Single substitutions in a nanobody against a YodC family protein

The target is a small YodC family protein from Enterobacteriaceae, and the sequence used here may be just one domain of it. The site is a surface of beta strands and adjoining loops, where exposed hydrophobic side chains lie among polar ones.

Target sequence: MSNNSGGLRFKVGDIVYLVSGGPSMSVAEQVRDFKAERGWYYTGHYKCQWFSGKKLDHGVFPEESLTSTPPKP

Starting nanobody (VHH) sequence: QVQLVESGGGLVQAGGSLRLSCAASGFTSDDRYVHWYRQAPGKEREWVAAINMSSGYTHYADSVKGRFTISRDNAKNTVYLQMNSLKPEDTAVYYCNVIEILEYHPARSYWGQGTQVTVSS

Structure prediction before any mutation:
Amino acid sequence: MSNNSGGLRFKVGDIVYLVSGGPSMSVAEQVRDFKAERGWYYTGHYKCQWFSGKKLDHGVFPEESLTSTPPKP
Amino acid sequence: QVQLVESGGGLVQAGGSLRLSCAASGFTSDDRYVHWYRQAPGKEREWVAAINMSSGYTHYADSVKGRFTISRDNAKNTVYLQMNSLKPEDTAVYYCNVIEILEYHPARSYWGQGTQVTVSS
């Protein structure tokens, strides 16, 4: 098995879903942060956007809460 | 069959304007969202703007607010991105992304081929 620990699972523009269900969302950002001891690093969180009626909503979600396959009802 | 064609890119001097078009057809649902993304060489893809095709409501990334305007012409199934006050940092390939919301099917995502925008100083 590959030890691909540095790869990002999702890219900006990907369609993702919460594993618990919900609307289709677009990845808007692979979230980064800065710490003096680390420099810039990807946090494993993604900013996702979706339309809720007329409003473009957003949320920041950890990778493990997201899937590219729509969850079954 | 869905067809999606971007156009309107080109070379322009800083301070100039361009209008990009995303002509899209063949959808089975009227419930669609359209995003513009851009990607400069050596950089990650960046979200630019979005429009809800049903409501006409628009949203913009902070980096383009006040300079870019996304609009629609539903009769022509076309979305426009009017880009004013262009800067060299706006240089990128611009992509139209159409998301089709389906009642009994997962949402579908369609991408154009991209259109190059080059802003010279």

In the starting design, the binder's Tyr33 in CDR1 and Ala50, Asn52 and His59 in CDR2 gather around target Phe51. CDR3 meets target Ile15 and Pro70, while the framework covers target Val12, Gly13, Gln49 and Leu56 and forms a hydrogen bond with target Tyr42. All structures and outcomes are computed, not measured: each variant ranks by how a structure prediction model rates its interface.

1. H59N, in CDR2, ranks worse than the starting design. Binder His59 lies against target Phe51, Lys55 and Leu56 and makes a hydrogen bond to the Leu56 backbone. With asparagine, the nanobody cannot be placed with confidence. Asparagine can also form hydrogen bonds, so the reach and flat surface of the histidine ring may be what is missing. The starting design remains the running best.

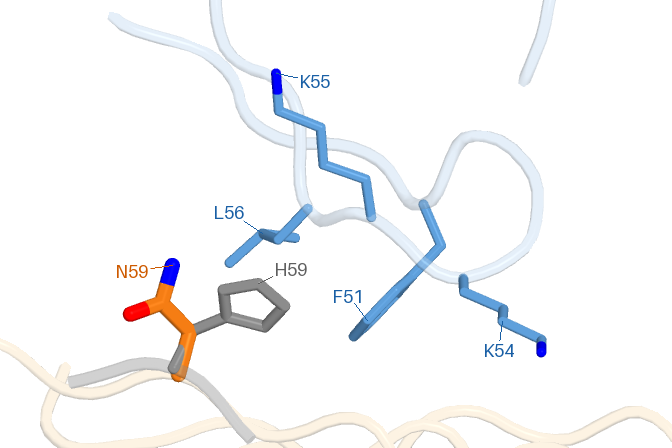
H59N is shown with target Phe51, Lys54, Lys55 and Leu56, with the old side chain in gray, the new one in orange and target residues in blue. Here and below, any dashes link polar atoms that lie close in one sampled model; the text follows the consensus of the predictions, so the two can differ.

2. The CDR1 substitution H35T also ranks worse and is set aside. Binder His35 only grazes target Ser26 and Gln49, yet the threonine variant has no dependable predicted position on the target. Such light contacts do not explain the result, though histidine may fill space or support neighboring binder side chains.

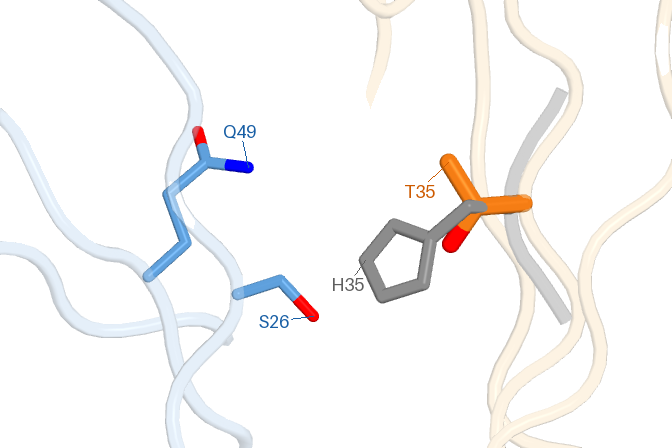
H35T is laid onto the earlier design's pose, beside target Ser26 and Gln49.

3. With Y33M, again in CDR1, the design ranks worse than the start. Binder Tyr33 rests against target Phe51, one aromatic ring on another, whereas methionine leaves the arrangement of the complex uncertain. A flexible hydrophobic chain is apparently not enough to replace the ring in this background, and tyrosine stays.

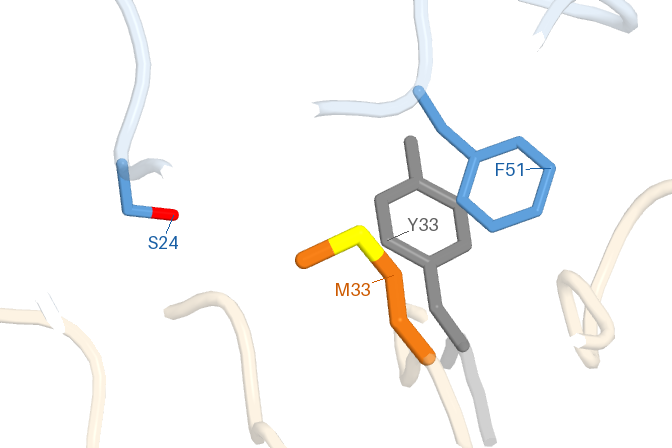
Y33M is shown with target Ser24 and Phe51.

4. I99V, in CDR3, ranks better and becomes the running best. Both isoleucine and valine sit against target Ile15, so the hydrophobic pairing survives the removal of one carbon. The unchanged contact leaves the gain unexplained, but the smaller branched side chain may let the two surfaces settle together more easily.

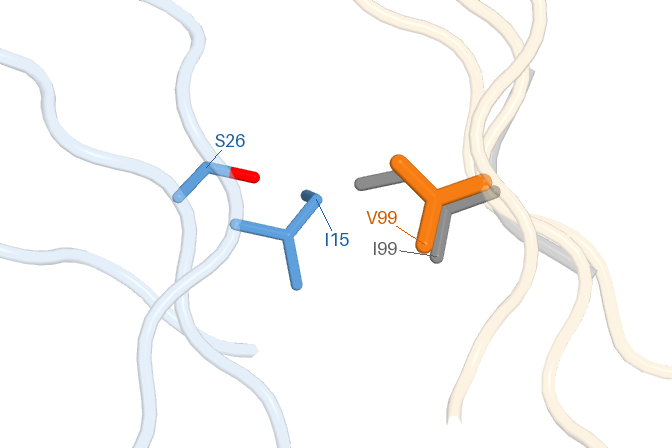
I99V is shown with target Ile15 and Ser26.

5. Adding Y33E to the I99V design makes it rank far worse. The binder gives up the ring that met target Phe51 for a negatively charged side chain, and no reliable complex emerges. One reading is that this design still depends on the aromatic contact to hold its orientation. The running best is unchanged.

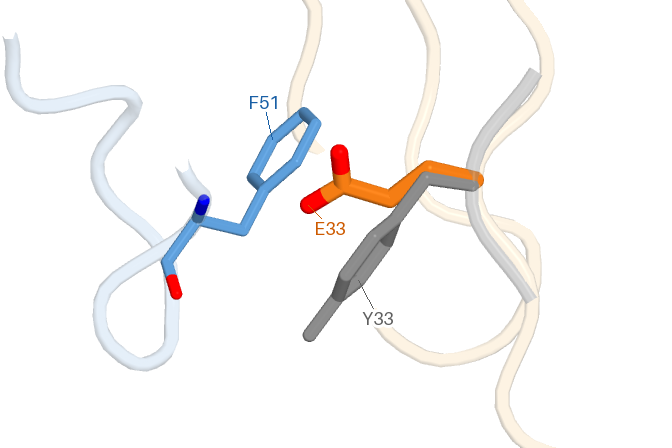
Y33E is laid onto the earlier design's pose, beside target Phe51.

6. Y33R, at the same CDR1 position, ranks far worse than the I99V design too. Arginine puts a long, positively charged side chain where tyrosine touched target Phe51, and the nanobody's placement becomes doubtful. Since both charges fare badly in this background, losing the ring may matter more than the sign of the charge.

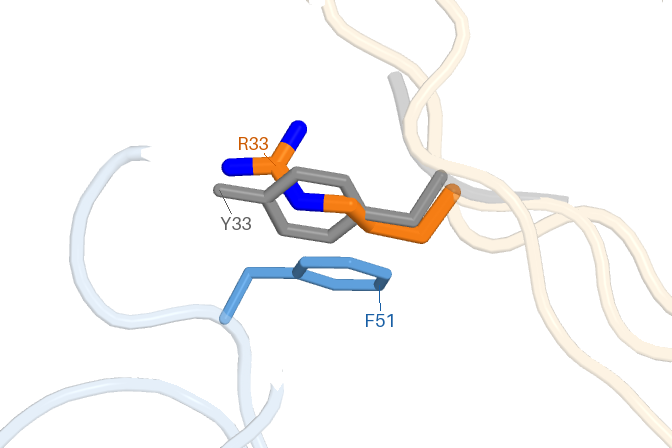
Y33R is shown with target Phe51.

7. The variant carrying S109W, late in CDR3, ranks far worse. Binder Ser109 nestles against target Ile15, which binder Val99 also touches. Tryptophan might seem a good partner for isoleucine, but it yields no convincing fit. The likely difficulty is size, with too little room for an indole ring against this strand. The running best still carries only I99V.

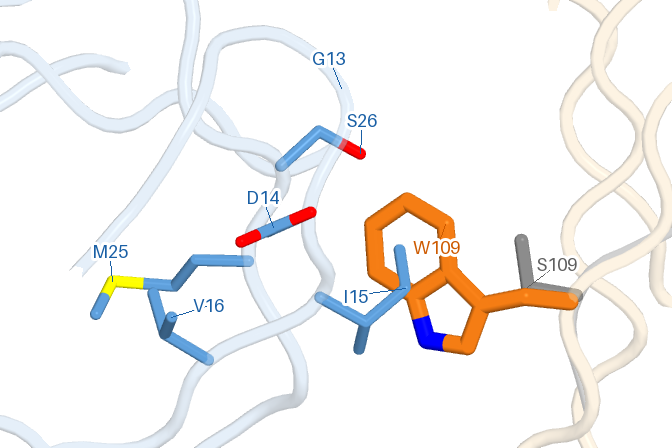
S109W is laid onto the earlier design's pose, near target Gly13, Asp14, Ile15, Val16, Met25 and Ser26.

8. P106R, in the middle of CDR3, ranks better. Binder Pro106 touched target Pro70, whereas arginine lies along target Pro71 and Pro73 and donates a hydrogen bond to the Pro71 backbone. Its neighbors join in: binder Tyr104 now meets target Pro73, and binder His105 meets target Gly22 and Pro23. A proline-rich stretch offers nonpolar rings and free carbonyl oxygens, which suit arginine's long stem and hydrogen-donating tip. Removing the binder's proline may also let the loop adjust. I99V/P106R is now the running best.

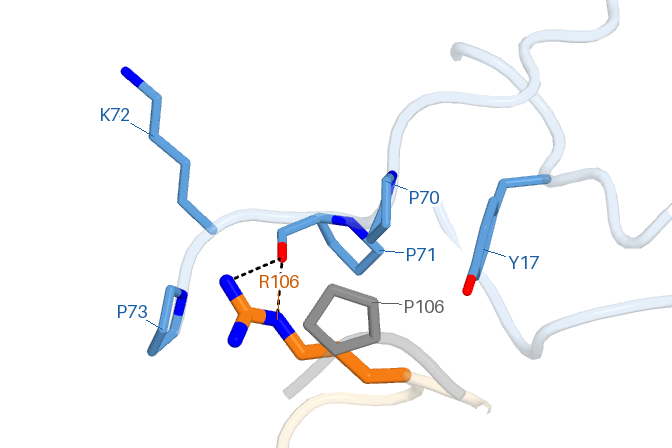
P106R is shown with target Tyr17, Pro70, Pro71, Lys72 and Pro73.

9. Changing that position again, with R106L, gives a variant that ranks worse. Leucine touches target Pro70 but lacks arginine's contacts with Pro71 and Pro73, including the hydrogen bond, and binder His105 loses target Gly22. This suggests that arginine contributes reach and polar chemistry beyond simply replacing proline, and it is kept.

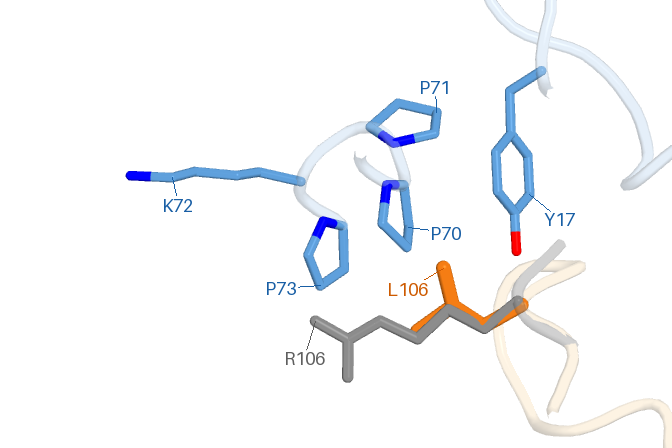
R106L is shown with target Tyr17, Pro70, Pro71, Lys72 and Pro73.

10. A50W, in CDR2, ranks far worse than the running best and is dropped. The methyl group of binder Ala50 sits directly against target Phe51, and with tryptophan the prediction settles on no trustworthy complex. Alanine's small size probably leaves room for the target's ring, room that tryptophan would occupy itself.

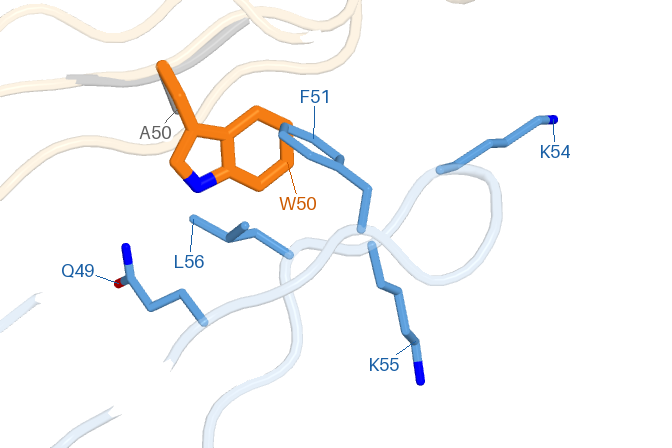
A50W is laid onto the earlier design's pose, near target Gln49, Phe51, Lys54, Lys55 and Leu56.

11. In CDR3, Y104V ranks worse. Binder Tyr104 leans on target Pro73, while valine only skims target Gly22, Pro23 and Ser24. Next door, binder His105 gains a hydrogen bond to the backbone of target Gly22 but loses its contact with Pro23. Aromatic rings pair well with proline, and the new bond apparently does not make up for the lost packing. Tyr104 stays.

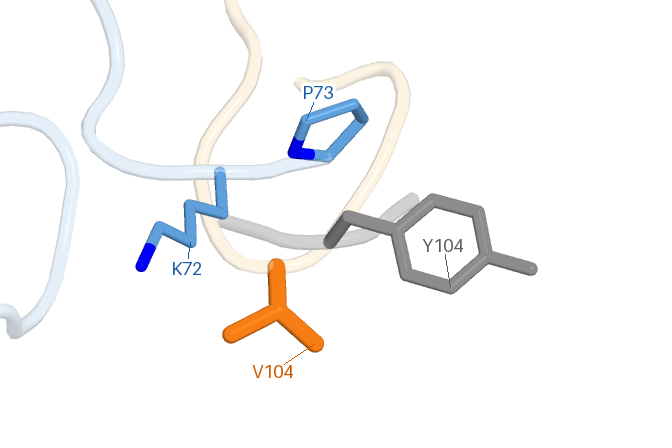
Y104V is shown with target Lys72 and Pro73.

12. Y33E, this time made on I99V/P106R, ranks better. Glutamate keeps the contact with target Phe51, presumably through its methylene groups, while binder Asn52 loses a hydrogen bond to the backbone of target Gly53. These contacts do not account for the gain. The same substitution ranked far worse in variant 5, and the backgrounds differ only by P106R, so its effect depends on that change. Perhaps the broader CDR3 contact steadies the complex enough to make the tyrosine ring dispensable. The running best becomes Y33E/I99V/P106R.

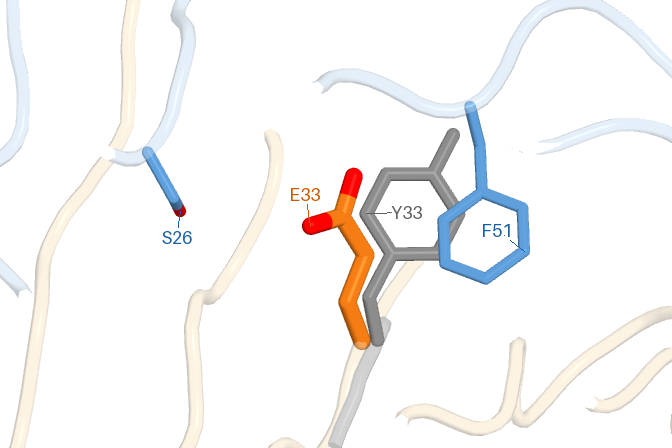
Y33E is shown with target Ser26 and Phe51.

13. The CDR3 substitution H105L ranks far worse than this new running best. Binder His105 lies over target Gly22 and Pro23, and its backbone forms a hydrogen bond with that of target Ser24. Leucine could in principle keep a backbone bond, yet the variant cannot be docked reliably. The flat, polar ring may fit this loop in a way that a branched aliphatic group cannot, and histidine is retained.

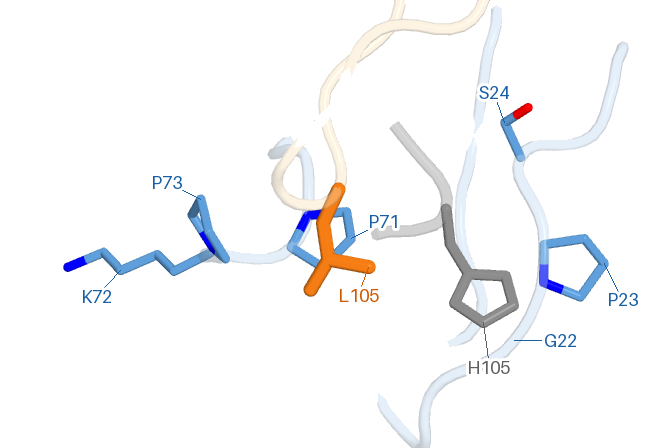
H105L is laid onto the earlier design's pose, near target Gly22, Pro23, Ser24, Pro71, Lys72 and Pro73.

14. With Y57H in CDR2, the design ranks far worse, so the substitution is not kept. Binder Tyr57 runs alongside target Lys54, a common pairing of an aromatic face with lysine's long chain. Histidine leaves the binding mode unresolved. Its smaller, more polar ring probably offers lysine a poorer surface.

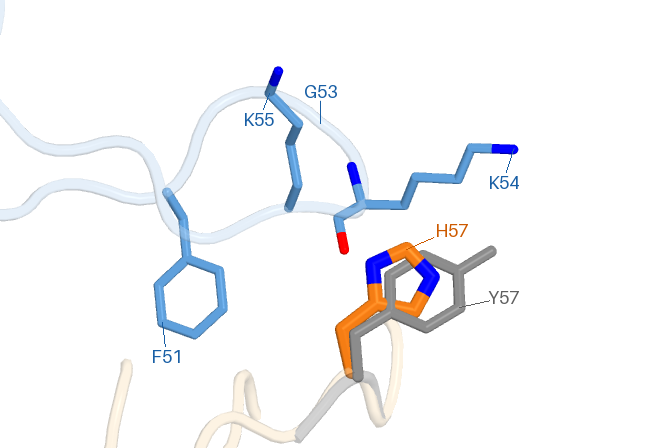
Y57H is laid onto the earlier design's pose, near target Phe51, Gly53, Lys54 and Lys55.

15. E33D, back in CDR1, ranks far worse. Binder Glu33 reaches target Phe51, but the aspartate variant has no well-defined placement. The charge is the same and the chain is one methylene shorter, which suggests that glutamate's length matters, perhaps by keeping the carboxylate clear of the ring. Glutamate stays.

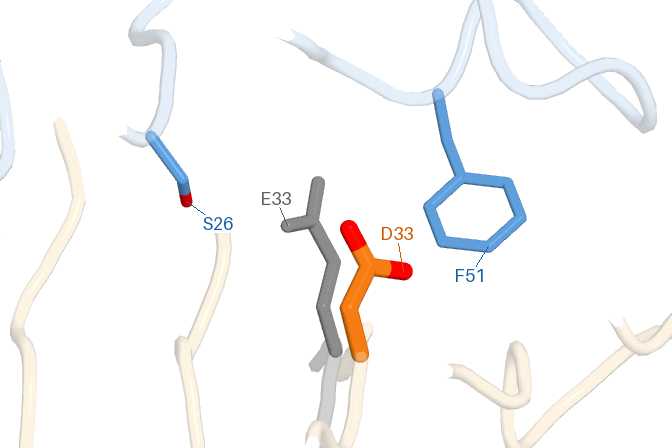
E33D is shown with target Ser26 and Phe51.

16. R106E reverses a charge in CDR3 and ranks far worse. In the running best, binder Arg106 now lies against target Pro70 and Pro71, whereas glutamate makes only glancing contact with target Tyr17 and Pro70. It is shorter and cannot donate hydrogen bonds to backbone carbonyls, which may explain its poor match with this stretch. Arginine is retained.

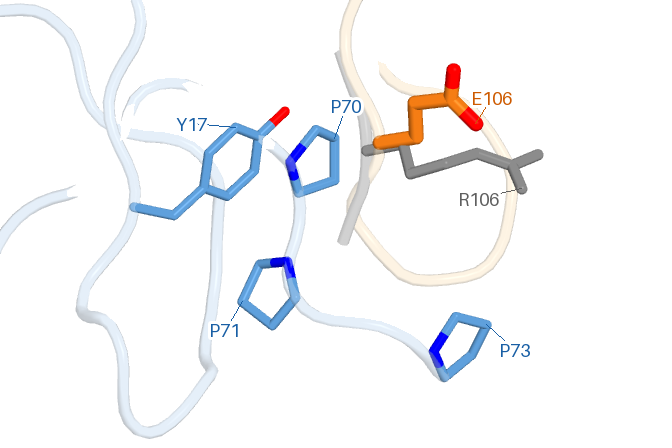
R106E is shown with target Tyr17, Pro70, Pro71 and Pro73.

The best design overall is Y33E/I99V/P106R. It ranks far better than the starting design, and its interface is predicted with moderate confidence.

Final sequence: QVQLVESGGGLVQAGGSLRLSCAASGFTSDDREVHWYRQAPGKEREWVAAINMSSGYTHYADSVKGRFTISRDNAKNTVYLQMNSLKPEDTAVYYCNVVEILEYHRARSYWGQGTQVTVSS

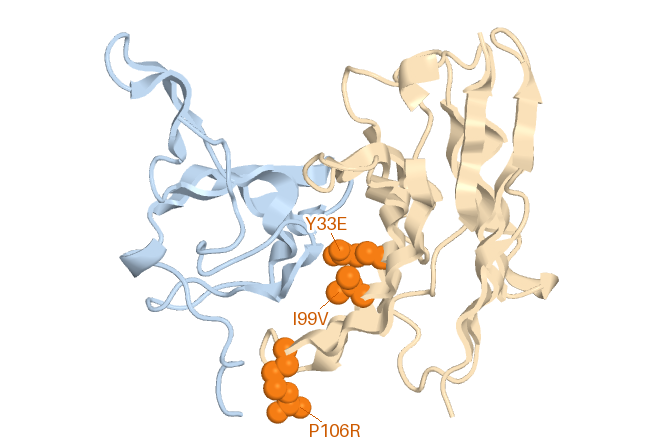
The whole final complex is shown with the target in pale blue, the binder in pale orange and the side chains that differ from the start as orange spheres.

The predictions favor a binder that surrounds target Phe51 and its neighbors without crowding them. That means a small alanine at binder position 50, histidine at 59 reaching target Leu56, and tyrosine at 57 along target Lys54. Histidine is also preferred to threonine at binder position 35, despite its light contacts. Position 33 depends on context: tyrosine leads the residues tried while the binder has Pro106, but glutamate leads once it has Arg106.

Against target Ile15, the predictions favor compact side chains, with valine at binder position 99 and serine at 109. Toward the target's proline-bearing loops, they favor tyrosine at binder position 104, histidine at 105 and the long, positive arginine at 106. The framework contacts from binder Tyr37, Glu44, Arg45, Trp47 and Trp111 are present in both the starting and final designs, but no variant tests them. The changes to avoid, by these predictions, are tryptophan at 50 or 109, smaller replacements at 57 or 59, aliphatic residues in place of the rings at 104 and 105, leucine or glutamate at 106, and shortening Glu33 to aspartate.